# Substitutions in a minibinder against growth inhibitor PemK

The target was the growth inhibitor PemK from Sphingomonadaceae.

Target sequence: MPPPEPGDVINYIYLFAHEAAAGRDEGVKERPVLVIASDAMGVAVVPITTKGEARSSRSDRIPDPVARAMGLPRAGESHVVVNDVNDFDWRGHDVIDLKTGSFLYGRCPPTYFQKIVRAVQASAALITDRR

Starting binder sequence: NKNDKRAKELEYLSRAFESYAEHWIKETKKAFKENGGPTEEELKEFLRIVKSFEDNLGSLEKAIAEEKKKAEAERQ

Here is the predicted structure of the unmutated complex.
């Protein structure tokens, strides 16, 4: 199974930094995540949340056309959290197939991908190592 | 040293930008060939996006250099 590429949106059991700080070592549920980096050293992802979940910190509301391109089921309600990152080795147990048989939601368009990576750069994101 | 760690993080993001750009450019050019070439509007948009990648990579390179300079200063 090939690893994802930067810009891919995949289905992943994400562990937020505050959950890890509270002593959890597993995420609560699967969700869409944006791959911001992927190479031999690992895969880095940021979580996509609903409006209520995004209240906590630095998030960016995904414009509806972009959310549709990314394959998200709730266009208009989706946010990318830019100050929280999970870093993991590919082939972990947290990547979950969708009903289609693939883990892939879609791909982030180039202009939005650049915006998000710059926002992650600017936010001094907390990185949770999932290895 | 905080500045060394930051430089490495920025290098990781820079490689991610490069990887995304290379893949996107390759796939877009392939689509153009399959469709008999781009329209004038498609070409204009393609070039605009390529320019944005170049600008963001240039900005990251400068930020990386700045962090490395700060890291050296901290060692003195």
């Amino acid at each position: 199974m090939p690893p994802p590429e930067p810009g891919d949106v995949i289905n992943y059991i994400y562990l937020f930094a505050h959950e890890a700080a509270a002593g959890r070592d597993e995420g609560v549920k699967e969700r869409p995540v944006l791959v911001i980096a992927s190479d031999a050293m690992g895969v880095a992802v940021v979580p996509i949340t609903t409006k209520g979940e995004a209240r906590s910190s630095r998030s960016d509301r995904i414009p509806d056309p972009v959310a549709r391109a990314m394959g998200l089921p709730r266009a208009g309600e989706s946010h990318v959290v830019v100050n929280d990152v999970n870093d993991f080795d590919w082939r972990g147990h947290d990547v979950i197939d969708l009903k289609t048989g693939s883990f892939l939601y879609g791909r982030c368009p180039p202009t939005y991908f650049q915006k998000i990576v710059r926002a992650v750069q600017a936010s001094a994101a907390l990185i949770t190592d999932r290895r | 040293n905080k500045n060394d760690k930051r430089a490495k993080e920025l290098e990781y993001l820079s490689r991610a930008f490069e990887s995304y750009a290379e893949h996107w450019i390759k796939e877009t050019k392939k689509a153009f060939k399959e469709n008999g070439g781009p329209t004038e509007e498609e070409l204009k948009e393609f070039l605009r996006i390529v320019k944005s990648f170049e600008d963001n990579l240039g900005s990251l390179e400068k930020a990386i250099a700045e962090e490395k300079k700060k890291a050296e200063a901290e060692r003195q």

All structures and binding outcomes described here were predicted by computation, and none was measured in an assay.

## Trial 1: N56A

N56, on the binder's second helix, hydrogen-bonded to target Q114 and rested against target R118. According to the model, N56A likely weakened binding greatly, and the starting design remained the incumbent. Alanine only grazed R118 and could not bond to Q114, which also lost its hydrogen bond to the backbone of binder F53. The asparagine amide probably helped organize the polar contacts around Q114.

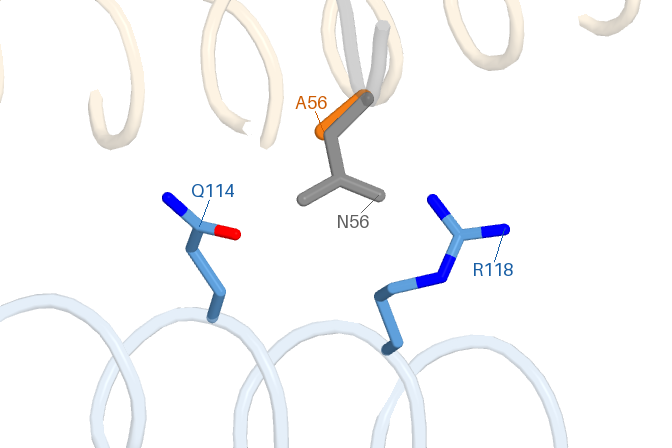
N56A beside target Q114 and R118, with the old side chain in gray, the new one in orange and target residues in blue. Dashes in these pictures mark polar contacts in a single prediction; a bond that most other predictions lack is treated as absent in the text.

## Trial 2: Y20I

On the binder's first helix, Y20 lay against target P6, G7, P110 and F113 and hydrogen-bonded to the backbone of target C108. Introducing Y20I sharply decreased predicted affinity, and it was discarded. The variant could not be placed reliably on the target. A shorter, branched side chain presumably supplied neither the ring's broad surface nor its polar tip.

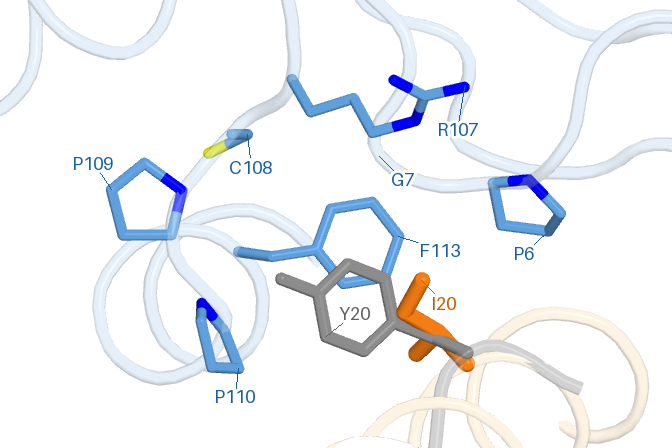
Y20I among target P6, G7, C108, P110 and F113.

## Trial 3: A16I

Binder A16, on the first helix, sat against target P6 and A37. For binding, A16I was predicted to be highly detrimental, so alanine stayed. No dependable complex emerged, which suggested that the space occupied by alanine's methyl group could not take a larger side chain.

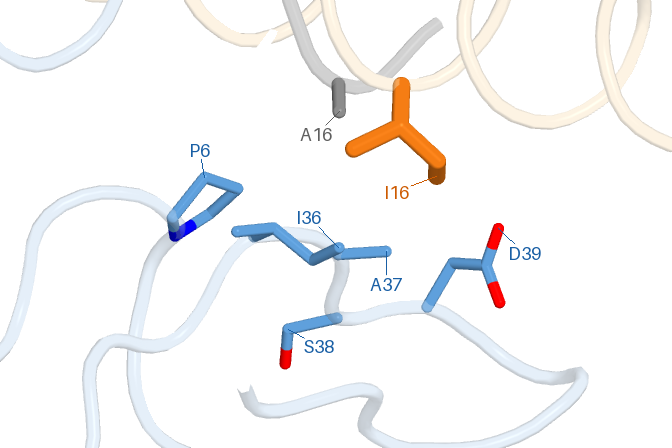
A16I near target P6, I36 and A37.

## Trial 4: Y12W

Y12, on the binder's first helix, contacted target A37 and D39 and hydrogen-bonded to the backbone of target G42. The model indicated that Y12W likely had little effect on binding, and it was not adopted. Tryptophan kept the A37 and D39 contacts, spread over target G42, V43, A44 and D87, and hydrogen-bonded to D39 instead of G42. The wider coverage may merely have offset the loss of the backbone bond.

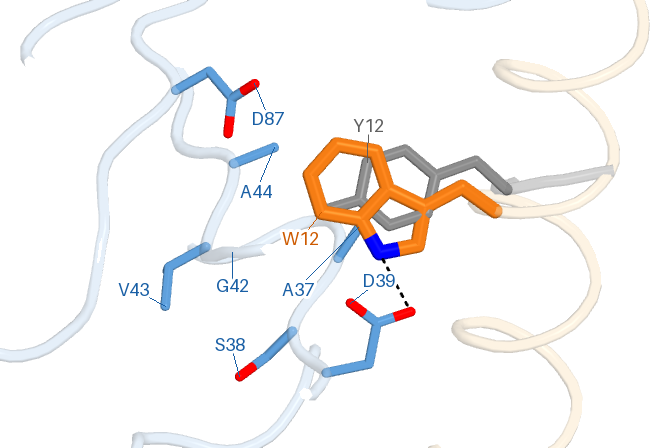
Y12W with target A37, D39, G42, V43, A44 and D87.

## Trial 5: Y20F

Y20F removed the hydroxyl through which binder Y20 bonded to the backbone of target C108. The substitution greatly reduced computed affinity and was rejected. Phenylalanine still met target P6, G7, P110 and F113, but the hydrogen bond was gone, as were the contacts of binder L13 with target V117 and binder S19 with target P6. Aromatic packing alone thus appeared insufficient, and the hydroxyl probably anchored the helix.

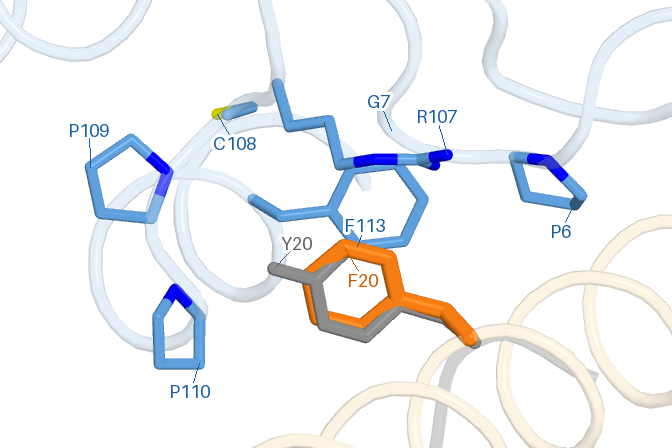
Y20F among target P6, G7, C108, P110 and F113.

## Trial 6: H23E

Binder H23, on the first helix, touched target E5 and hydrogen-bonded to it. H23E was beneficial for modelled binding, and the variant became the incumbent.

Glutamate placed a negative charge near the similarly charged E5. Binder Y12 gained contact with target S38, and binder F17 with target F113. Meanwhile, binder L10 left target Q121, binder S19 left target P6, and binder R15 lost its salt bridge to target D39. These changes did not readily explain the gain.

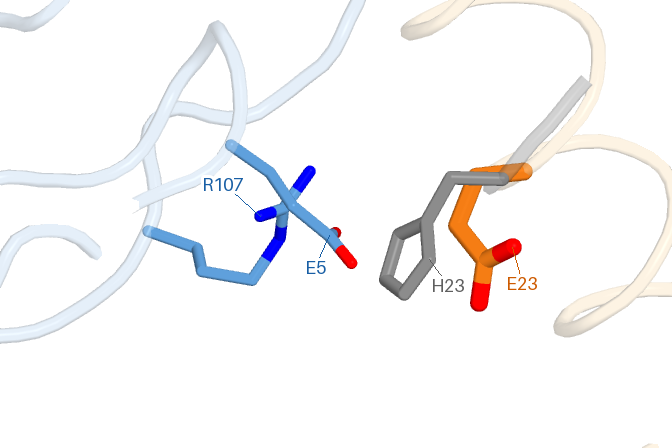
H23E beside target E5 and R107.

## Trial 7: F17Y

In the incumbent, first-helix residue F17 lay against target F113, Q114 and V117. By the model's account, F17Y likely diminished binding severely, and it was dropped. Tyrosine retained Q114 and V117 but lost F113. Its hydroxyl may have been too bulky or too polar for this largely hydrophobic patch.

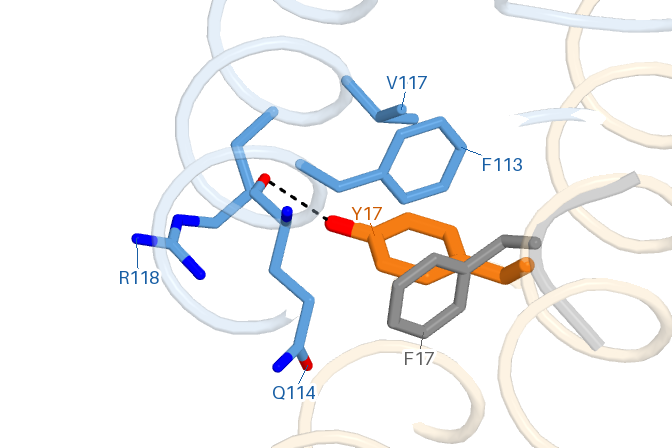
F17Y with target F113, Q114, V117 and R118.

## Trial 8: I25A

I25, on the binder's first helix, had no persistent contact with the target. Introducing I25A left predicted affinity essentially unchanged, and the incumbent stood. Alanine also made no lasting contact, consistent with a position outside the interface. Shifts elsewhere, including a restored salt bridge between binder R15 and target D39, brought no evident net benefit.

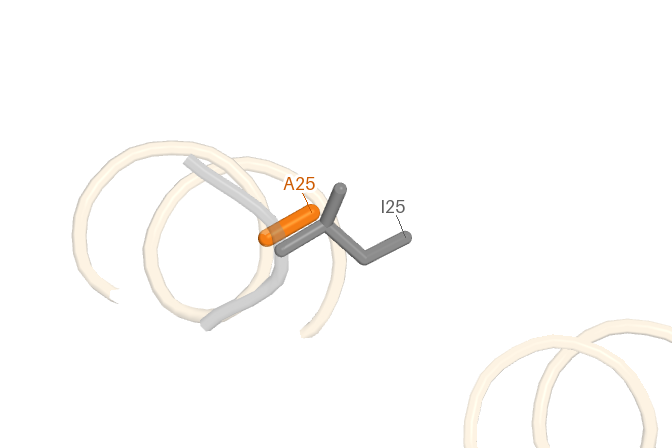
I25A, with no target residue near enough to be drawn.

## Trial 9: A16L

A16L enlarged the small binder side chain facing target P6 and A37. It was computed to be strongly detrimental to binding and was not kept. As with isoleucine, the model found no reliable bound arrangement. Because leucine is well suited to helices, crowding was a likelier shared cause than helix destabilization.

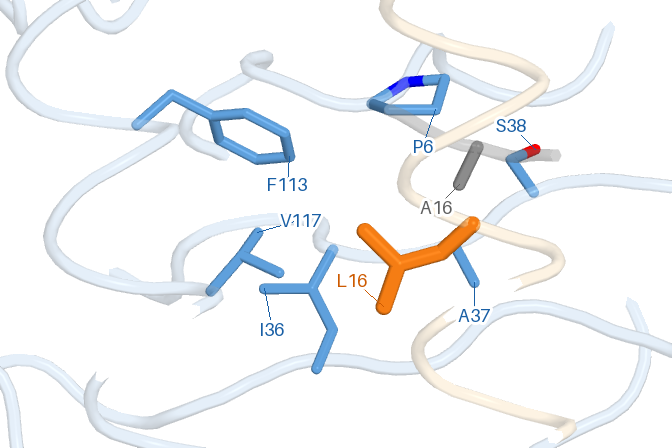
A16L near target P6, I36, A37, F113 and V117.

## Trial 10: R6K

Early in the first helix, binder R6 hydrogen-bonded to the backbone of target Q121. The model suggested that R6K likely weakened binding, so arginine was retained. Lysine only brushed Q121, and a hydrogen bond between binder R48 and target T111 also disappeared. With the positive charge preserved, the loss pointed to the reach and bonding geometry of arginine's guanidinium group.

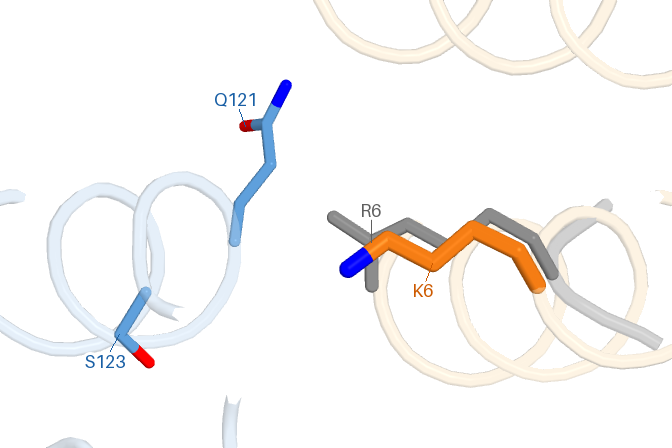
R6K beside target Q121 and S123.

## Trial 11: I49S

Binder I49, on the second helix, rested on target P110. Introducing I49S lowered expected affinity substantially, leaving the incumbent in place. The variant's position on the target was uncertain. Small, polar serine probably could not replace the hydrophobic cover that isoleucine gave the proline ring.

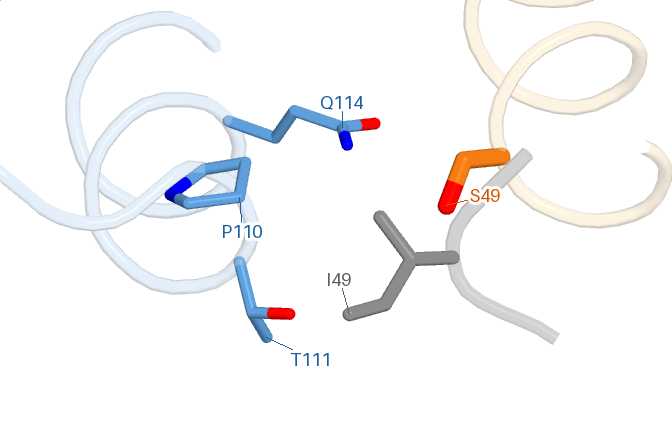
I49S near target P110, T111 and Q114.

## Trial 12: S52Y

S52, on the binder's second helix, hydrogen-bonded to target Q114. For predicted binding, S52Y was very detrimental, and serine stayed. The model did not settle on a trustworthy complex. Although both residues carry a hydroxyl, tyrosine holds it much farther out, and its ring may have crowded the target helix.

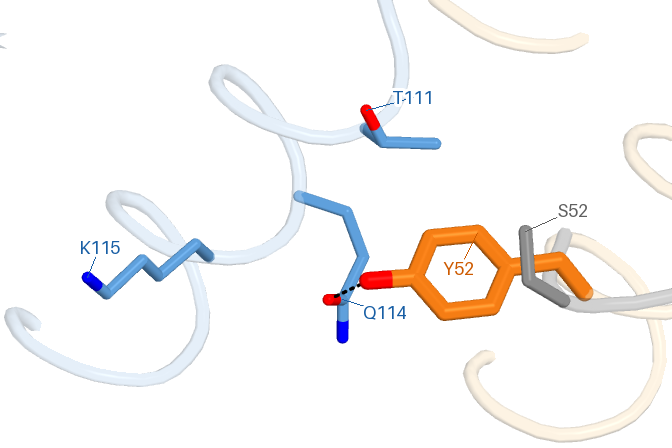
S52Y near target T111, Q114 and K115.

## Trial 13: R6Y

R6Y replaced the binder arginine that bonded to the backbone of target Q121 with an aromatic residue. From what the model showed, it likely diminished binding greatly, and it was rejected. No binding mode could be assigned with confidence. Tyrosine lacks both the guanidinium group and the charge, which might explain a larger loss than with lysine.

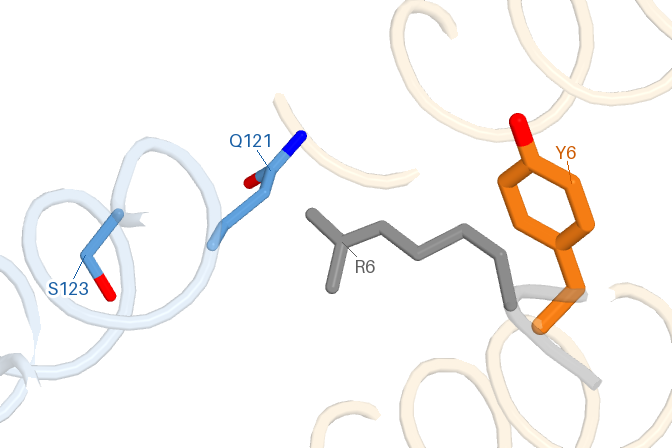
R6Y near target Q121 and S123, with the variant superimposed on the earlier design's pose.

## Trial 14: F17L

F17L put an aliphatic side chain where the binder's phenyl ring met target F113, Q114 and V117. The substitution increased predicted affinity and joined H23E in the incumbent.

Leucine itself contacted only F113. Binder R15 regained its salt bridge with target D39 and binder Y20 reached target R107, while binder L13 lost target V117. Taken with the tyrosine result, this suggested that a smaller nonpolar residue let the helix seat more comfortably, even though it touched less of the target.

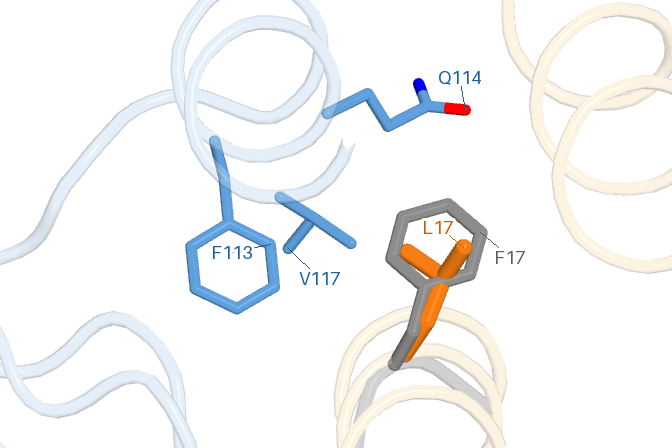
F17L with target F113, Q114 and V117.

## Trial 15: F53H

On the second helix, binder F53 lay against target P110 and Q114, and its backbone hydrogen-bonded to Q114. F53H was modelled as highly detrimental to binding and was not carried forward. Histidine still touched and hydrogen-bonded to Q114 but no longer met P110. A smaller, more polar ring was probably a poor match for that nonpolar surface.

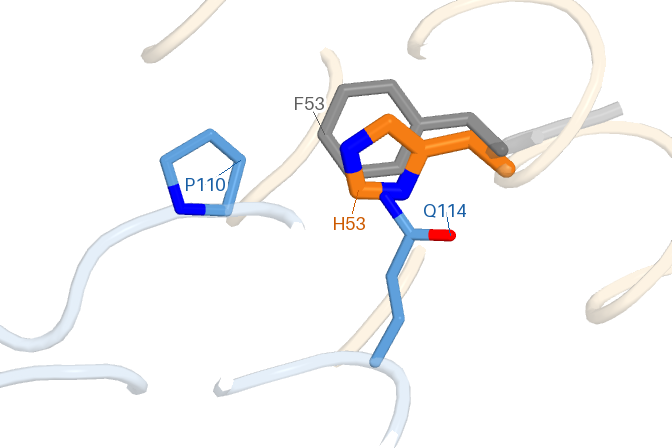
F53H beside target P110 and Q114.

## Trial 16: Y12R

Binder Y12 still contacted target A37 and D39 and bonded to the backbone of target G42. According to the model, Y12R likely enhanced binding, and it entered the incumbent alongside F17L+H23E.

Arginine preserved those interactions, reached target M41 and formed salt bridges with target D39 and D87. Binder R15 gave up its own bridge to D39, and binder L13 regained target V117. Pairing with the acidic patch apparently outweighed any repulsion from nearby target R131.

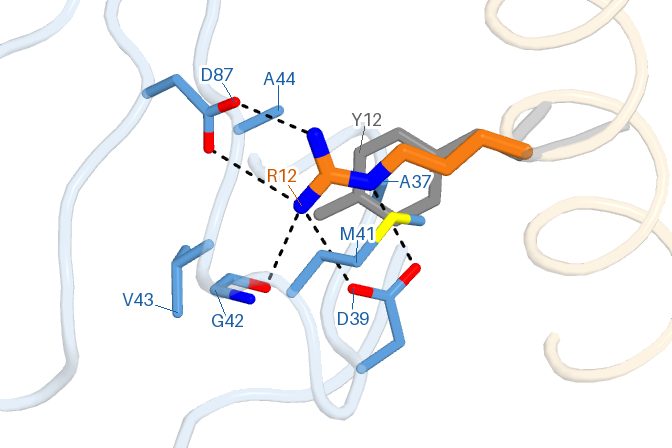
Y12R with target A37, D39, M41, G42 and D87.

## Trial 17: E23R

E23R reversed the charge of the binder glutamate lying near target E5. Introducing it left computed affinity about the same, so E23 remained. Arginine formed salt bridges with target E5 and D8 but also lay against positively charged target R107. That residue gained a salt bridge with binder E27 and lost contact with binder Y20, which added a hydrogen bond to the backbone of target P109. Gains and losses may have cancelled in this region of mixed charge.

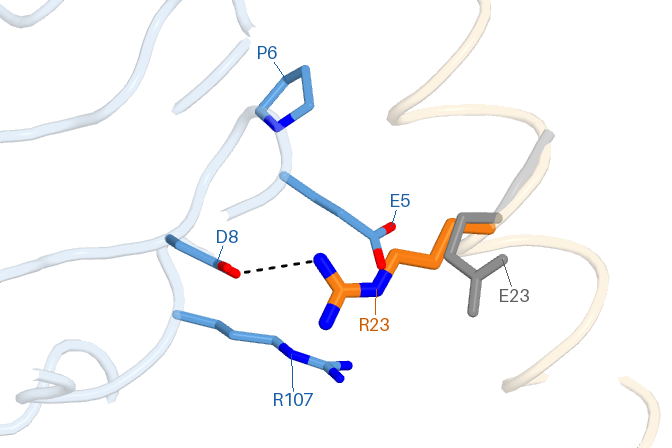
E23R near target E5, P6, D8 and R107.

## Trial 18: R12F

Binder R12 bridged to target D39 and D87, touched target A37 and M41, and bonded to the backbone of target G42. R12F was detrimental to predicted binding, and the incumbent was retained. Phenylalanine lay against target A37, S38 and D39 without the salt bridges or backbone bond, and binder L13 lost target V117 and V120. This supported the inference that polar interactions mattered more here than ring packing.

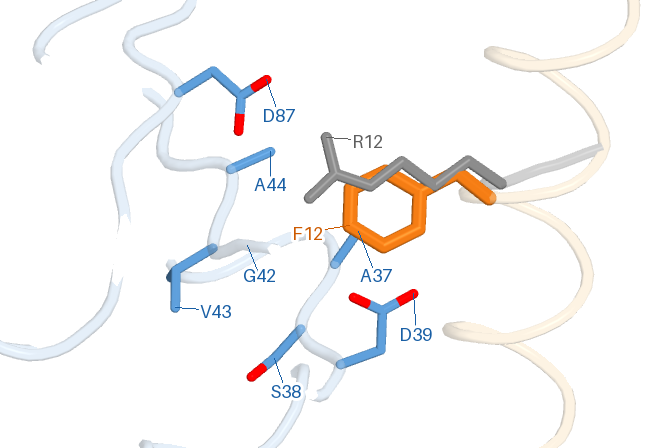
R12F with target A37, S38, D39, G42 and D87.

## Final design: Y12R+F17L+H23E

The best design carried Y12R+F17L+H23E and was predicted to bind far better than the starting design, through a confidently modelled interface.

Final binder sequence: NKNDKRAKELERLSRALESYAEEWIKETKKAFKENGGPTEEELKEFLRIVKSFEDNLGSLEKAIAEEKKKAEAERQ

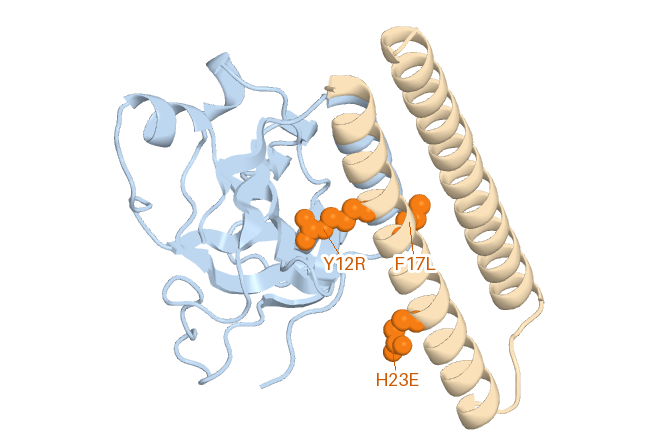
The final complex, with the target in pale blue, the binder in pale orange and the side chains changed by Y12R+F17L+H23E as orange spheres.

## What the predictions favored

On the binder's first helix, the predictions favored tyrosine at position 20, with its ring among target P6, G7, P110 and F113 and its hydroxyl on the target C108 backbone. They favored a very small residue at 16, facing target P6 and A37, and nonpolar leucine over an aromatic ring at 17, beside target F113. Arginine was preferred at 12, pairing with target D39 and D87, and at 6, reaching the target Q121 backbone. At 23, glutamate outperformed histidine for unclear reasons, and arginine did about as well as glutamate.

On the second helix, they favored hydrophobic I49 and F53 near target P110, with compact, polar S52 and N56 hydrogen-bonding to target Q114.

The predictions argued against bulk at binder positions 16 and 52, tyrosine at 17, polar replacements at 49 and 53, and loss of the hydrogen bonds made from 6, 12, 20 and 56. Added contacts alone, as with tryptophan at 12 or arginine at 23, did not ensure stronger predicted binding.